Substitutions in a minibinder against a perlucin-like protein

The target is a perlucin-like protein from Veneridae.

Target sequence: MMKLWIISVYVVSVVYGQCPNGWIHHDTSCYRLRSDTETWINAKNVCELDKAYLAEIGDERENTFIHGLITDNLNVWLGGTDLSTEGEWIWINSHSDMTYTKWRPTEPNNSAHDENCLEMDKNGLWNDRPCHYVQKYVCEKALSDQEIVG

Starting binder sequence: DELLDLIDDFLDDDDDDDVDDDKLERMAILFQQESPESDSYREFVLKSRSNKKGSYLMDKIAYYYFKHIRQ

Structure prediction before any mutation:
Amino acid sequence: MMKLWIISVYVVSVVYGQCPNGWIHHDTSCYRLRSDTETWINAKNVCELDKAYLAEIGDERENTFIHGLITDNLNVWLGGTDLSTEGEWIWINSHSDMTYTKWRPTEPNNSAHDENCLEMDKNGLWNDRPCHYVQKYVCEKALSDQEIVG
Amino acid sequence: DELLDLIDDFLDDDDDDDVDDDKLERMAILFQQESPESDSYREFVLKSRSNKKGSYLMDKIAYYYFKHIRQ
Repeated sequence: MMKLWIISVYVVSVVYGQCPNGWIHHDTSCYRLRSDTETWINAKNVCELDKAYLAEIGDERENTFIHGLITDNLNVWLGGTDLSTEGEWIWINSHSDMTYTKWRPTEPNNSAHDENCLEMDKNGLWNDRPCHYVQKYVCEKALSDQEIVG
Repeated sequence: DELLDLIDDFLDDDDDDDVDDDKLERMAILFQQESPESDSYREFVLKSRSNKKGSYLMDKIAYYYFKHIRQ
């Protein structure tokens, strides 16, 4: 009887991504509270050097998770801005409008018309702040392995 | 490398003159086209973090992009 070969096994090895050392996994992303401080623009660029972006928050569970990363009553930069059009807040990496928000009461108020960058305060609420202030920031990136076919 | 040449020309200039508008626009276009993997992008980011004049230039480029190029 013949039969020769065979095979073909389609073993799809799904390699689930892991977060790199120093990054914390939540849902489908990796997050890192950086220990250095930067302006909003520099923070954005530093996250991008790691193939990441300033964290973008799409729902309450993500907001609560990021709040839990903050230590010592610090404020942190997030990836929101209205620099292109005052009053129109967007997530800079995804280029999308914000549907979920967690502003402090009465924010954003754009005091002095120069508060164009998004921060999370120690209570997990959002505030607009001048982009040139130097503070810690949270980077986010998708789980990097993605799907590996093969 | 046109972007790094423009950046270095500004950073090496001891005058108090601000960056020329035509050069600022060119740098904003070039920087937007760079990927995070390029040496030019990485070097400029490092200069912006380590040098007040570099940080100032980075902010001007980014603000120009947001106000005049991105929409």

All structures and binding effects here are computed rather than measured, and they may be mistaken.

1. Q: What does V45N/F66W do to the starting binder? A: The pair is predicted to be strongly deleterious. Binder Val45 originally rests against target Asn45 and Leu49, while binder Phe66 lies among target Trp40, Leu83 and Ile92. The candidate has no reliable placement on the target. Added polarity at one hydrophobic contact or added bulk at the other could be responsible.

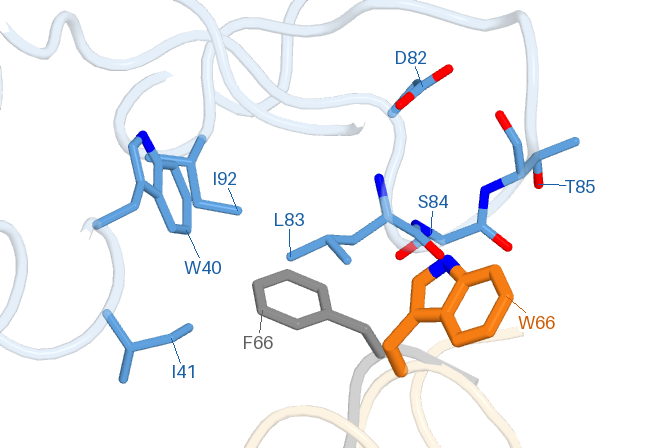
F66W overlaid on the earlier pose, with the old side chain gray, the new one orange, and target residues, including Trp40, Leu83 and Ile92, blue. Each close-up shows one of several predicted models, with close polar atoms joined by dashes; the description keeps to bonds found in a majority of the models.

2. Q: How does D59L, in helix 4, compare with the start? A: It comes out far behind in the prediction. Binder Asp59 only grazes target Thr39 and Ile41, yet with leucine no dependable complex emerges. The position may prefer a polar side chain, but such faint contacts do not explain the size of the loss.

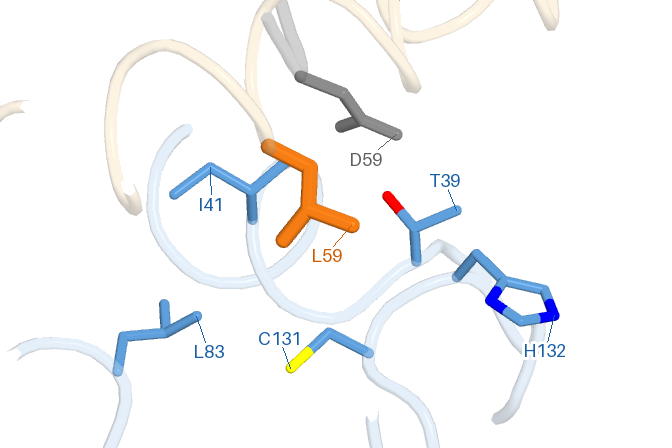
D59L near target Thr39, Ile41 and His132.

3. Q: What follows from F31R/D59N? A: The calculation strongly disfavors it, so the start remains the current lead. Binder Phe31, in helix 2, brushes target Asn45, and binder Asp59 is similarly peripheral. With a charged chain replacing the ring and an amide replacing the acid, the binding mode becomes uncertain. This candidate cannot separate the two effects.

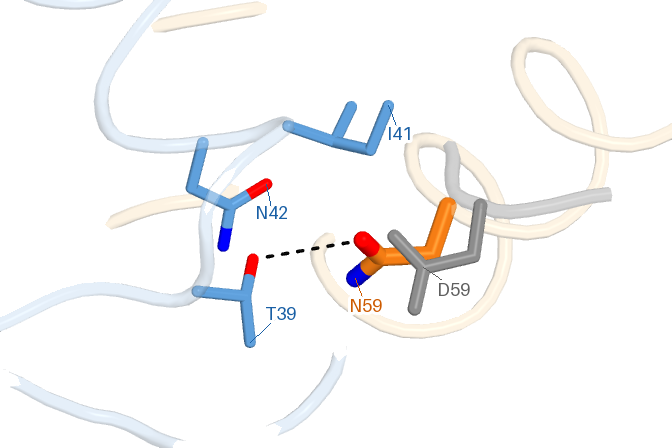
D59N near target Thr39, Ile41 and Asn42.

4. Q: How does the binder fare with Q32F/Y41F? A: The pair is predicted to be beneficial and becomes the current lead. In helix 3, binder Tyr41 hydrogen-bonds to target Asn45 and Glu48; Phe41 gives up those bonds but lies against target Asn45 and Leu49. In helix 2, binder Gln32 has no lasting contact, whereas Phe32 skims target Ile41 and Lys44. Binder Phe31 also settles onto target Asn45, while binder Met58 leaves that residue and binder Tyr63 leaves target Ile41 and Leu83. Nonpolar packing may suit this target helix better than the hydrogen bonds, though neither substitution can be credited alone.

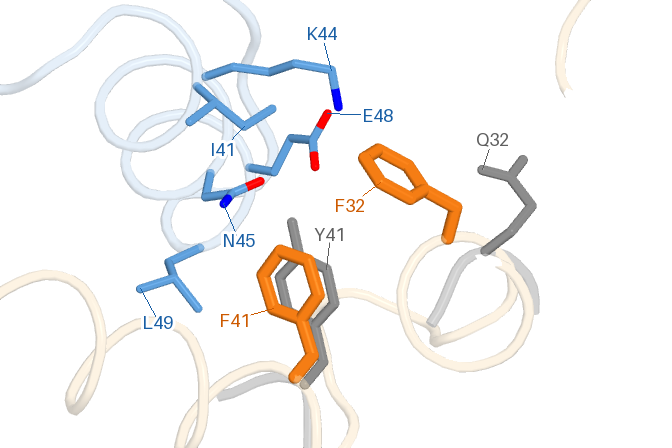
Q32F/Y41F with target Ile41, Lys44, Asn45, Glu48 and Leu49.

5. Q: What happens when S55N/F66N is added to this new lead? A: It is computed to be highly unfavorable. Binder Ser55 lightly touches target Thr39 and Asn42, whereas binder Phe66 covers the target's hydrophobic patch around Leu83. The candidate finds no convincing pose. Putting a small polar amide on that patch is the likelier cause, although S55N may contribute.

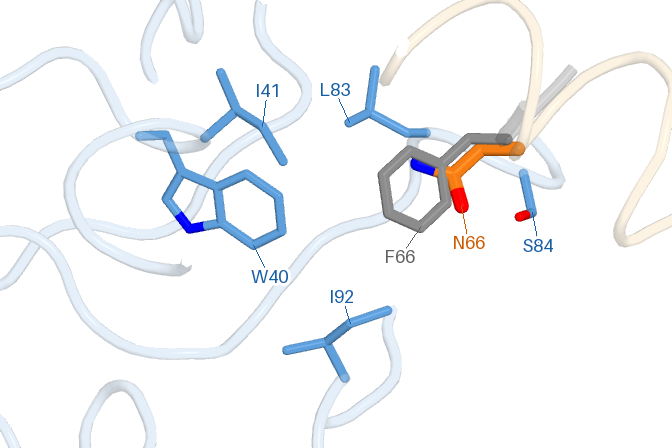
F66N overlaid on the earlier pose, with target Trp40, Leu83 and Ile92.

6. Q: What is the effect of P36I, in the loop before helix 3? A: It is predicted to be strongly deleterious. Binder Pro36 sits against target Glu48, but Ile36 holds no steady contact, and new packing between binder Arg70 and target His95 does not compensate. Proline restricts the backbone, which may keep this loop shaped to meet the target.

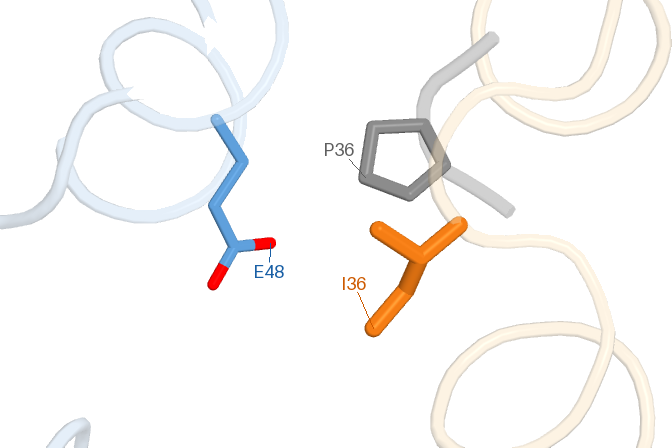
P36I beside target Glu48.

7. Q: How does V45I, which adds one carbon in helix 3, compare with the current lead? A: It falls far behind in the prediction. Like valine, binder Ile45 touches target Asn45 and Leu49. However, binder Pro36 loses target Glu48, binder Phe41 loses target Asn45, and binder Ser48 loses its hydrogen bond to target Asn42. The larger side chain may act as a wedge between closely fitted helices.

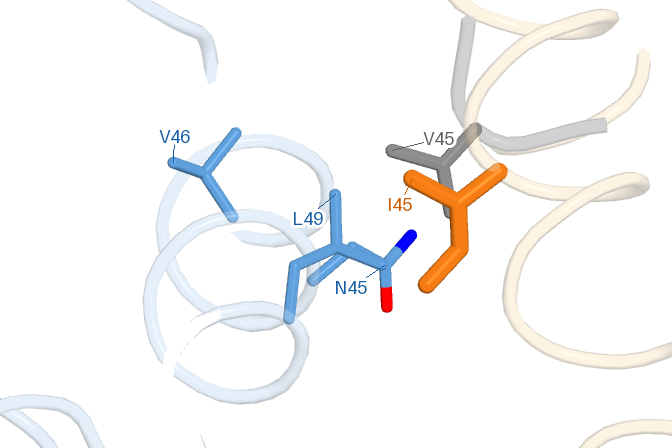
V45I with target Asn45, Val46 and Leu49.

8. Q: What does F66L do in helix 4? A: The calculation strongly disfavors it. Binder Leu66 keeps the contact with target Leu83 and the backbone hydrogen bond to target Ser84, but misses target Trp40 and Ile92. Distant contacts also lapse, including the salt bridge from binder Glu37 to target Lys51. Hydrophobicity alone seems insufficient without the reach of a ring.

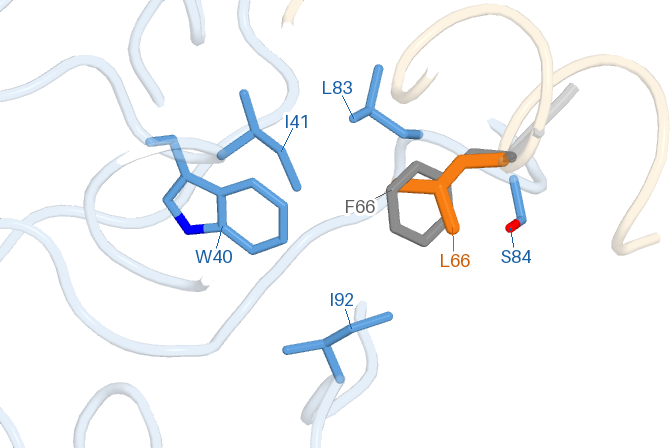
F66L with target Trp40, Leu83, Ser84 and Ile92.

9. Q: Where does F41I leave the design? A: It comes out far behind in the prediction. Binder Phe41 lies on target Asn45 and Leu49, whereas isoleucine makes no persistent contact. Binder Pro36 also parts from target Glu48, and binder Phe66 from target Trp40. A shorter, branched side chain probably cannot span the gap that the ring fills.

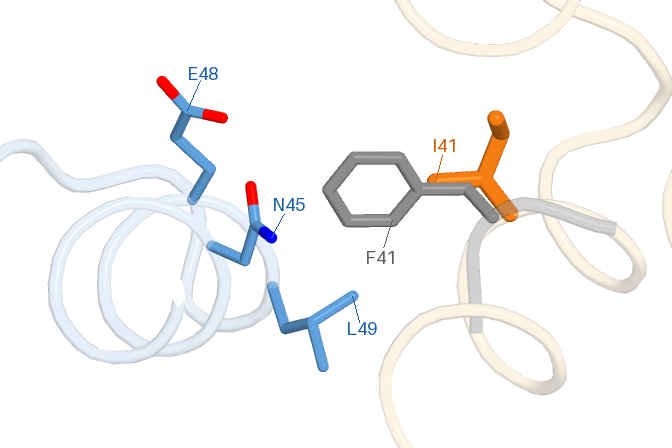
F41I with target Asn45, Glu48 and Leu49.

10. Q: What is the outcome of F31S/K67V? A: It is computed to be highly unfavorable. The substitutions remove the binder ring resting on target Asn45 and the binder amine that hydrogen-bonds to the backbone of target Leu83. No trustworthy pose remains, and either loss could be the reason.

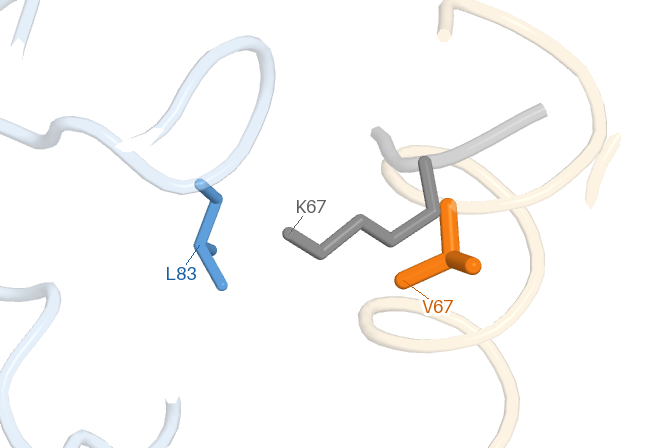
K67V beside target Leu83.

11. Q: How does D59N fare by itself on the current lead? A: It is predicted to be beneficial and is carried forward with Q32F/Y41F. Binder Asp59 only skims target Thr39, Ile41 and His132, while Asn59 packs against that histidine. Target Asn42 now hydrogen-bonds to binder Ser55 instead of Ser48, and the salt bridge from binder Glu37 to target Lys51 disappears. A neutral amide may be easier to bury than a carboxylate while retaining the polarity that leucine lacks. This casts suspicion on F31R in candidate 3, although the background differs.

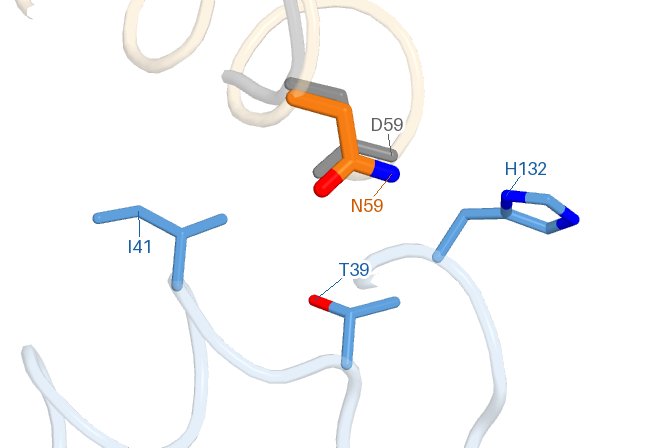
D59N with target Thr39, Ile41 and His132.

12. Q: What does I29E, in helix 2, change? A: It is predicted to be roughly neutral and is not kept. Neither isoleucine nor glutamate at binder position 29 stays in touch with the target, which plausibly explains why a new charge matters so little.

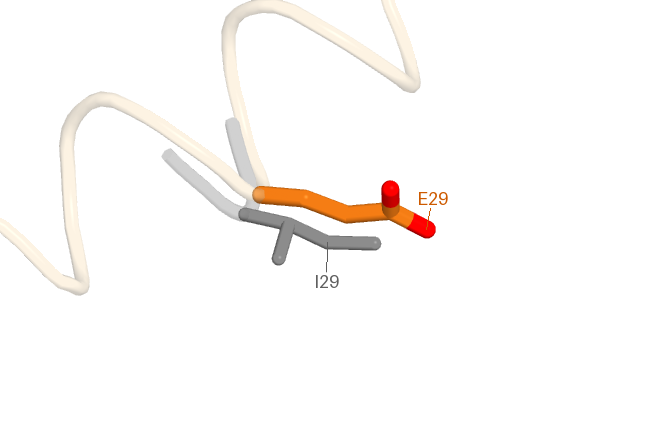
I29E, with no target residue close enough to be drawn.

13. Q: How does S55A/F66Y compare? A: It comes out about level in the prediction, and the current lead stands. Binder Tyr66 retains target Leu83, Ile92 and the backbone bond to Ser84, but not Trp40. Binder Ala55 cannot make serine's hydrogen bond to target Asn42, which binder Ser48 takes over, and binder Lys67 loses its bond to target Leu83. The preserved ring and the alternative serine may cushion these losses, though opposing effects could also cancel.

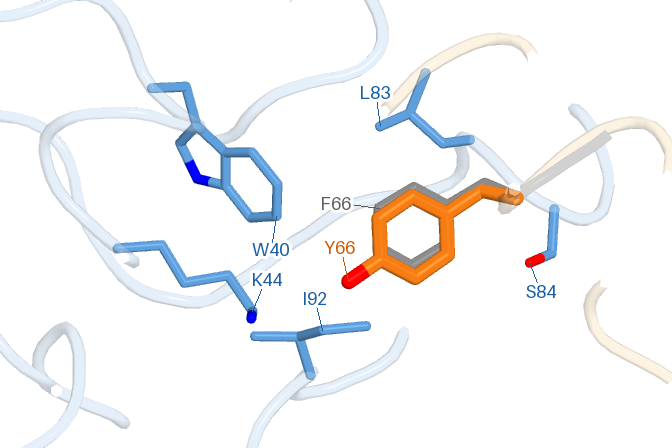
F66Y with target Trp40, Leu83, Ser84 and Ile92.

14. Q: What comes of M58Y, in helix 4? A: It is strongly disfavored by the calculation. Binder Met58 leans on target Ile41, and the tyrosine candidate cannot be placed with confidence. Flexible methionine can mold itself around a branched neighbor, whereas a rigid ring may crowd it.

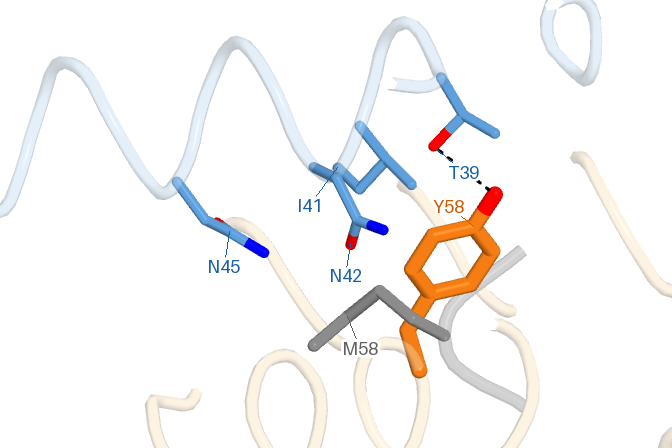
M58Y with target Thr39, Ile41, Asn42 and Asn45.

15. Q: What is the effect of F31H/S48F? A: The pair is predicted to be strongly deleterious. In the current lead, binder Phe31 covers target Asn45 and binder Ser48 just reaches target Asn42; the candidate has no well-defined pose. A more polar ring at 31 could weaken packing, or a bulky one at 48 could clash.

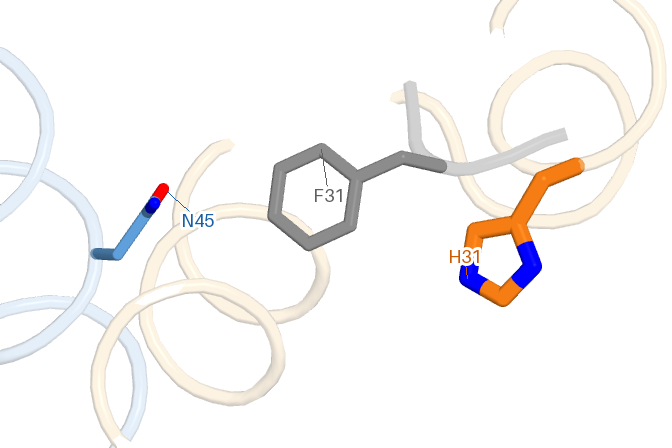
F31H overlaid on the earlier pose, beside target Asn45.

16. Q: How does the charge reversal K67E fare? A: It is computed to be unfavorable. Binder Lys67 hydrogen-bonds to the backbone of target Leu83, while Glu67 has no stable partner, presumably because a carboxylate cannot donate to a backbone carbonyl. Target Asn42 also switches from binder Ser55 to Ser48.

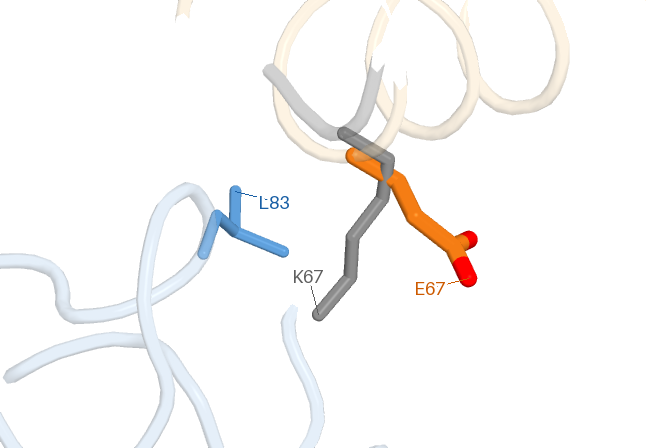
K67E beside target Leu83.

17. Q: What does F41A/R70K do? A: It lands far behind in the prediction. Binder Ala41 loses all the packing that phenylalanine now makes with target Asn45, Glu48 and Leu49. In the binder's terminal loop, Arg70 hydrogen-bonds to target His95, whereas Lys70 merely brushes target Ser84 and His95. Binder Phe32 gains packing against target Ile41, but binder Pro36 and Phe66 shed the same contacts as with F41I. That resemblance implicates the missing ring without clearing R70K.

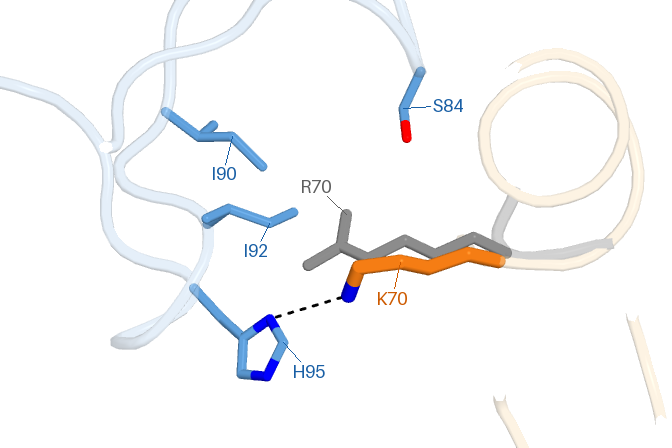
R70K with target Ser84, Ile90, Ile92 and His95.

18. Q: What happens with A62K, in helix 4? A: It is computed to be highly unfavorable. The methyl group of binder Ala62 sits directly against target Ile41, and with lysine no reliable arrangement is found. A long, charged side chain probably fits poorly at this close nonpolar contact.

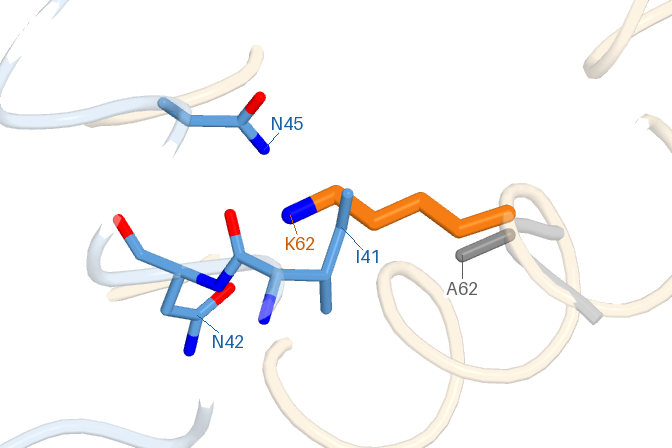
A62K overlaid on the earlier pose, with target Ile41, Asn42 and Asn45.

19. Q: How does R42L, in helix 3, compare with the current lead? A: The calculation strongly disfavors it. Binder Arg42 lies against target Leu49, and the leucine candidate has no settled pose. Leucine might seem a natural partner there, so the contact alone does not explain the result; arginine's length or charge may matter.

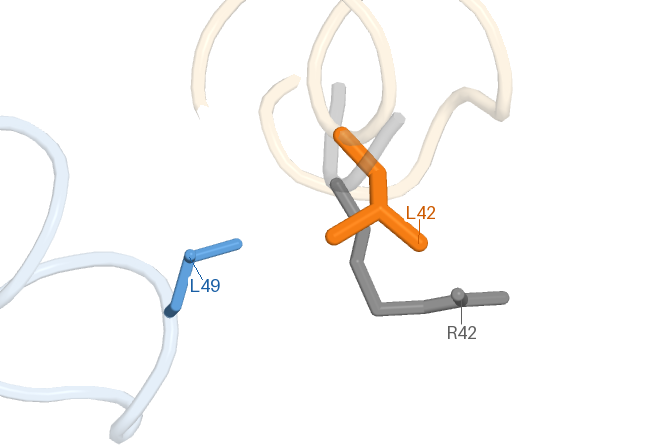
R42L beside target Leu49.

The best design overall is candidate 11, carrying Q32F/Y41F/D59N. It comes out far ahead of the start in the prediction, and its interface is modelled with confidence.

Final binder sequence: DELLDLIDDFLDDDDDDDVDDDKLERMAILFFQESPESDSFREFVLKSRSNKKGSYLMNKIAYYYFKHIRQ

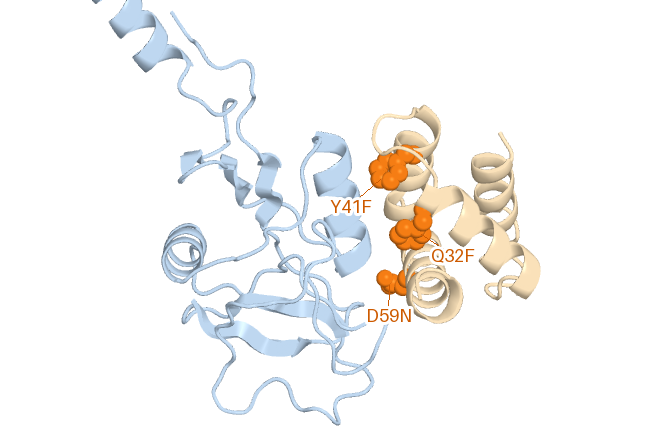
The final complex, with the target pale blue, the binder pale orange and the Q32F/Y41F/D59N side chains as orange spheres.

The predictions favor a binder that fits closely along the target helix running from Trp40 to Leu49. Against target Asn45, Glu48 and Leu49, they prefer an aromatic ring at binder position 41, compact valine at 45, proline at 36 and arginine at 42. Binder Phe31 packs here too, and the best design carries Phe32 beside it, though neither is tested alone. Target Ile41 appears best matched by flexible Met58 and small Ala62 on the binder. The target patch around Leu83 and Ile92 favors phenylalanine at binder position 66, with tyrosine apparently tolerated.

Around this core, the calculation favors a neutral amide at binder position 59, beside target His132, and lysine at 67 as a donor to the backbone of target Leu83. The modelled interface also has salt bridges from binder Arg49 to target Asp36 and Glu38, and hydrogen bonds from binder Ser55 to target Asn42 and from binder Arg70 to target His95, although no candidate isolates their value.

On the binder, the predictions argue against extra bulk at 45, 58 or 62, removal of the rings at 41 or 66, isoleucine at 36, leucine at 42 or 59, and a negative charge at 67.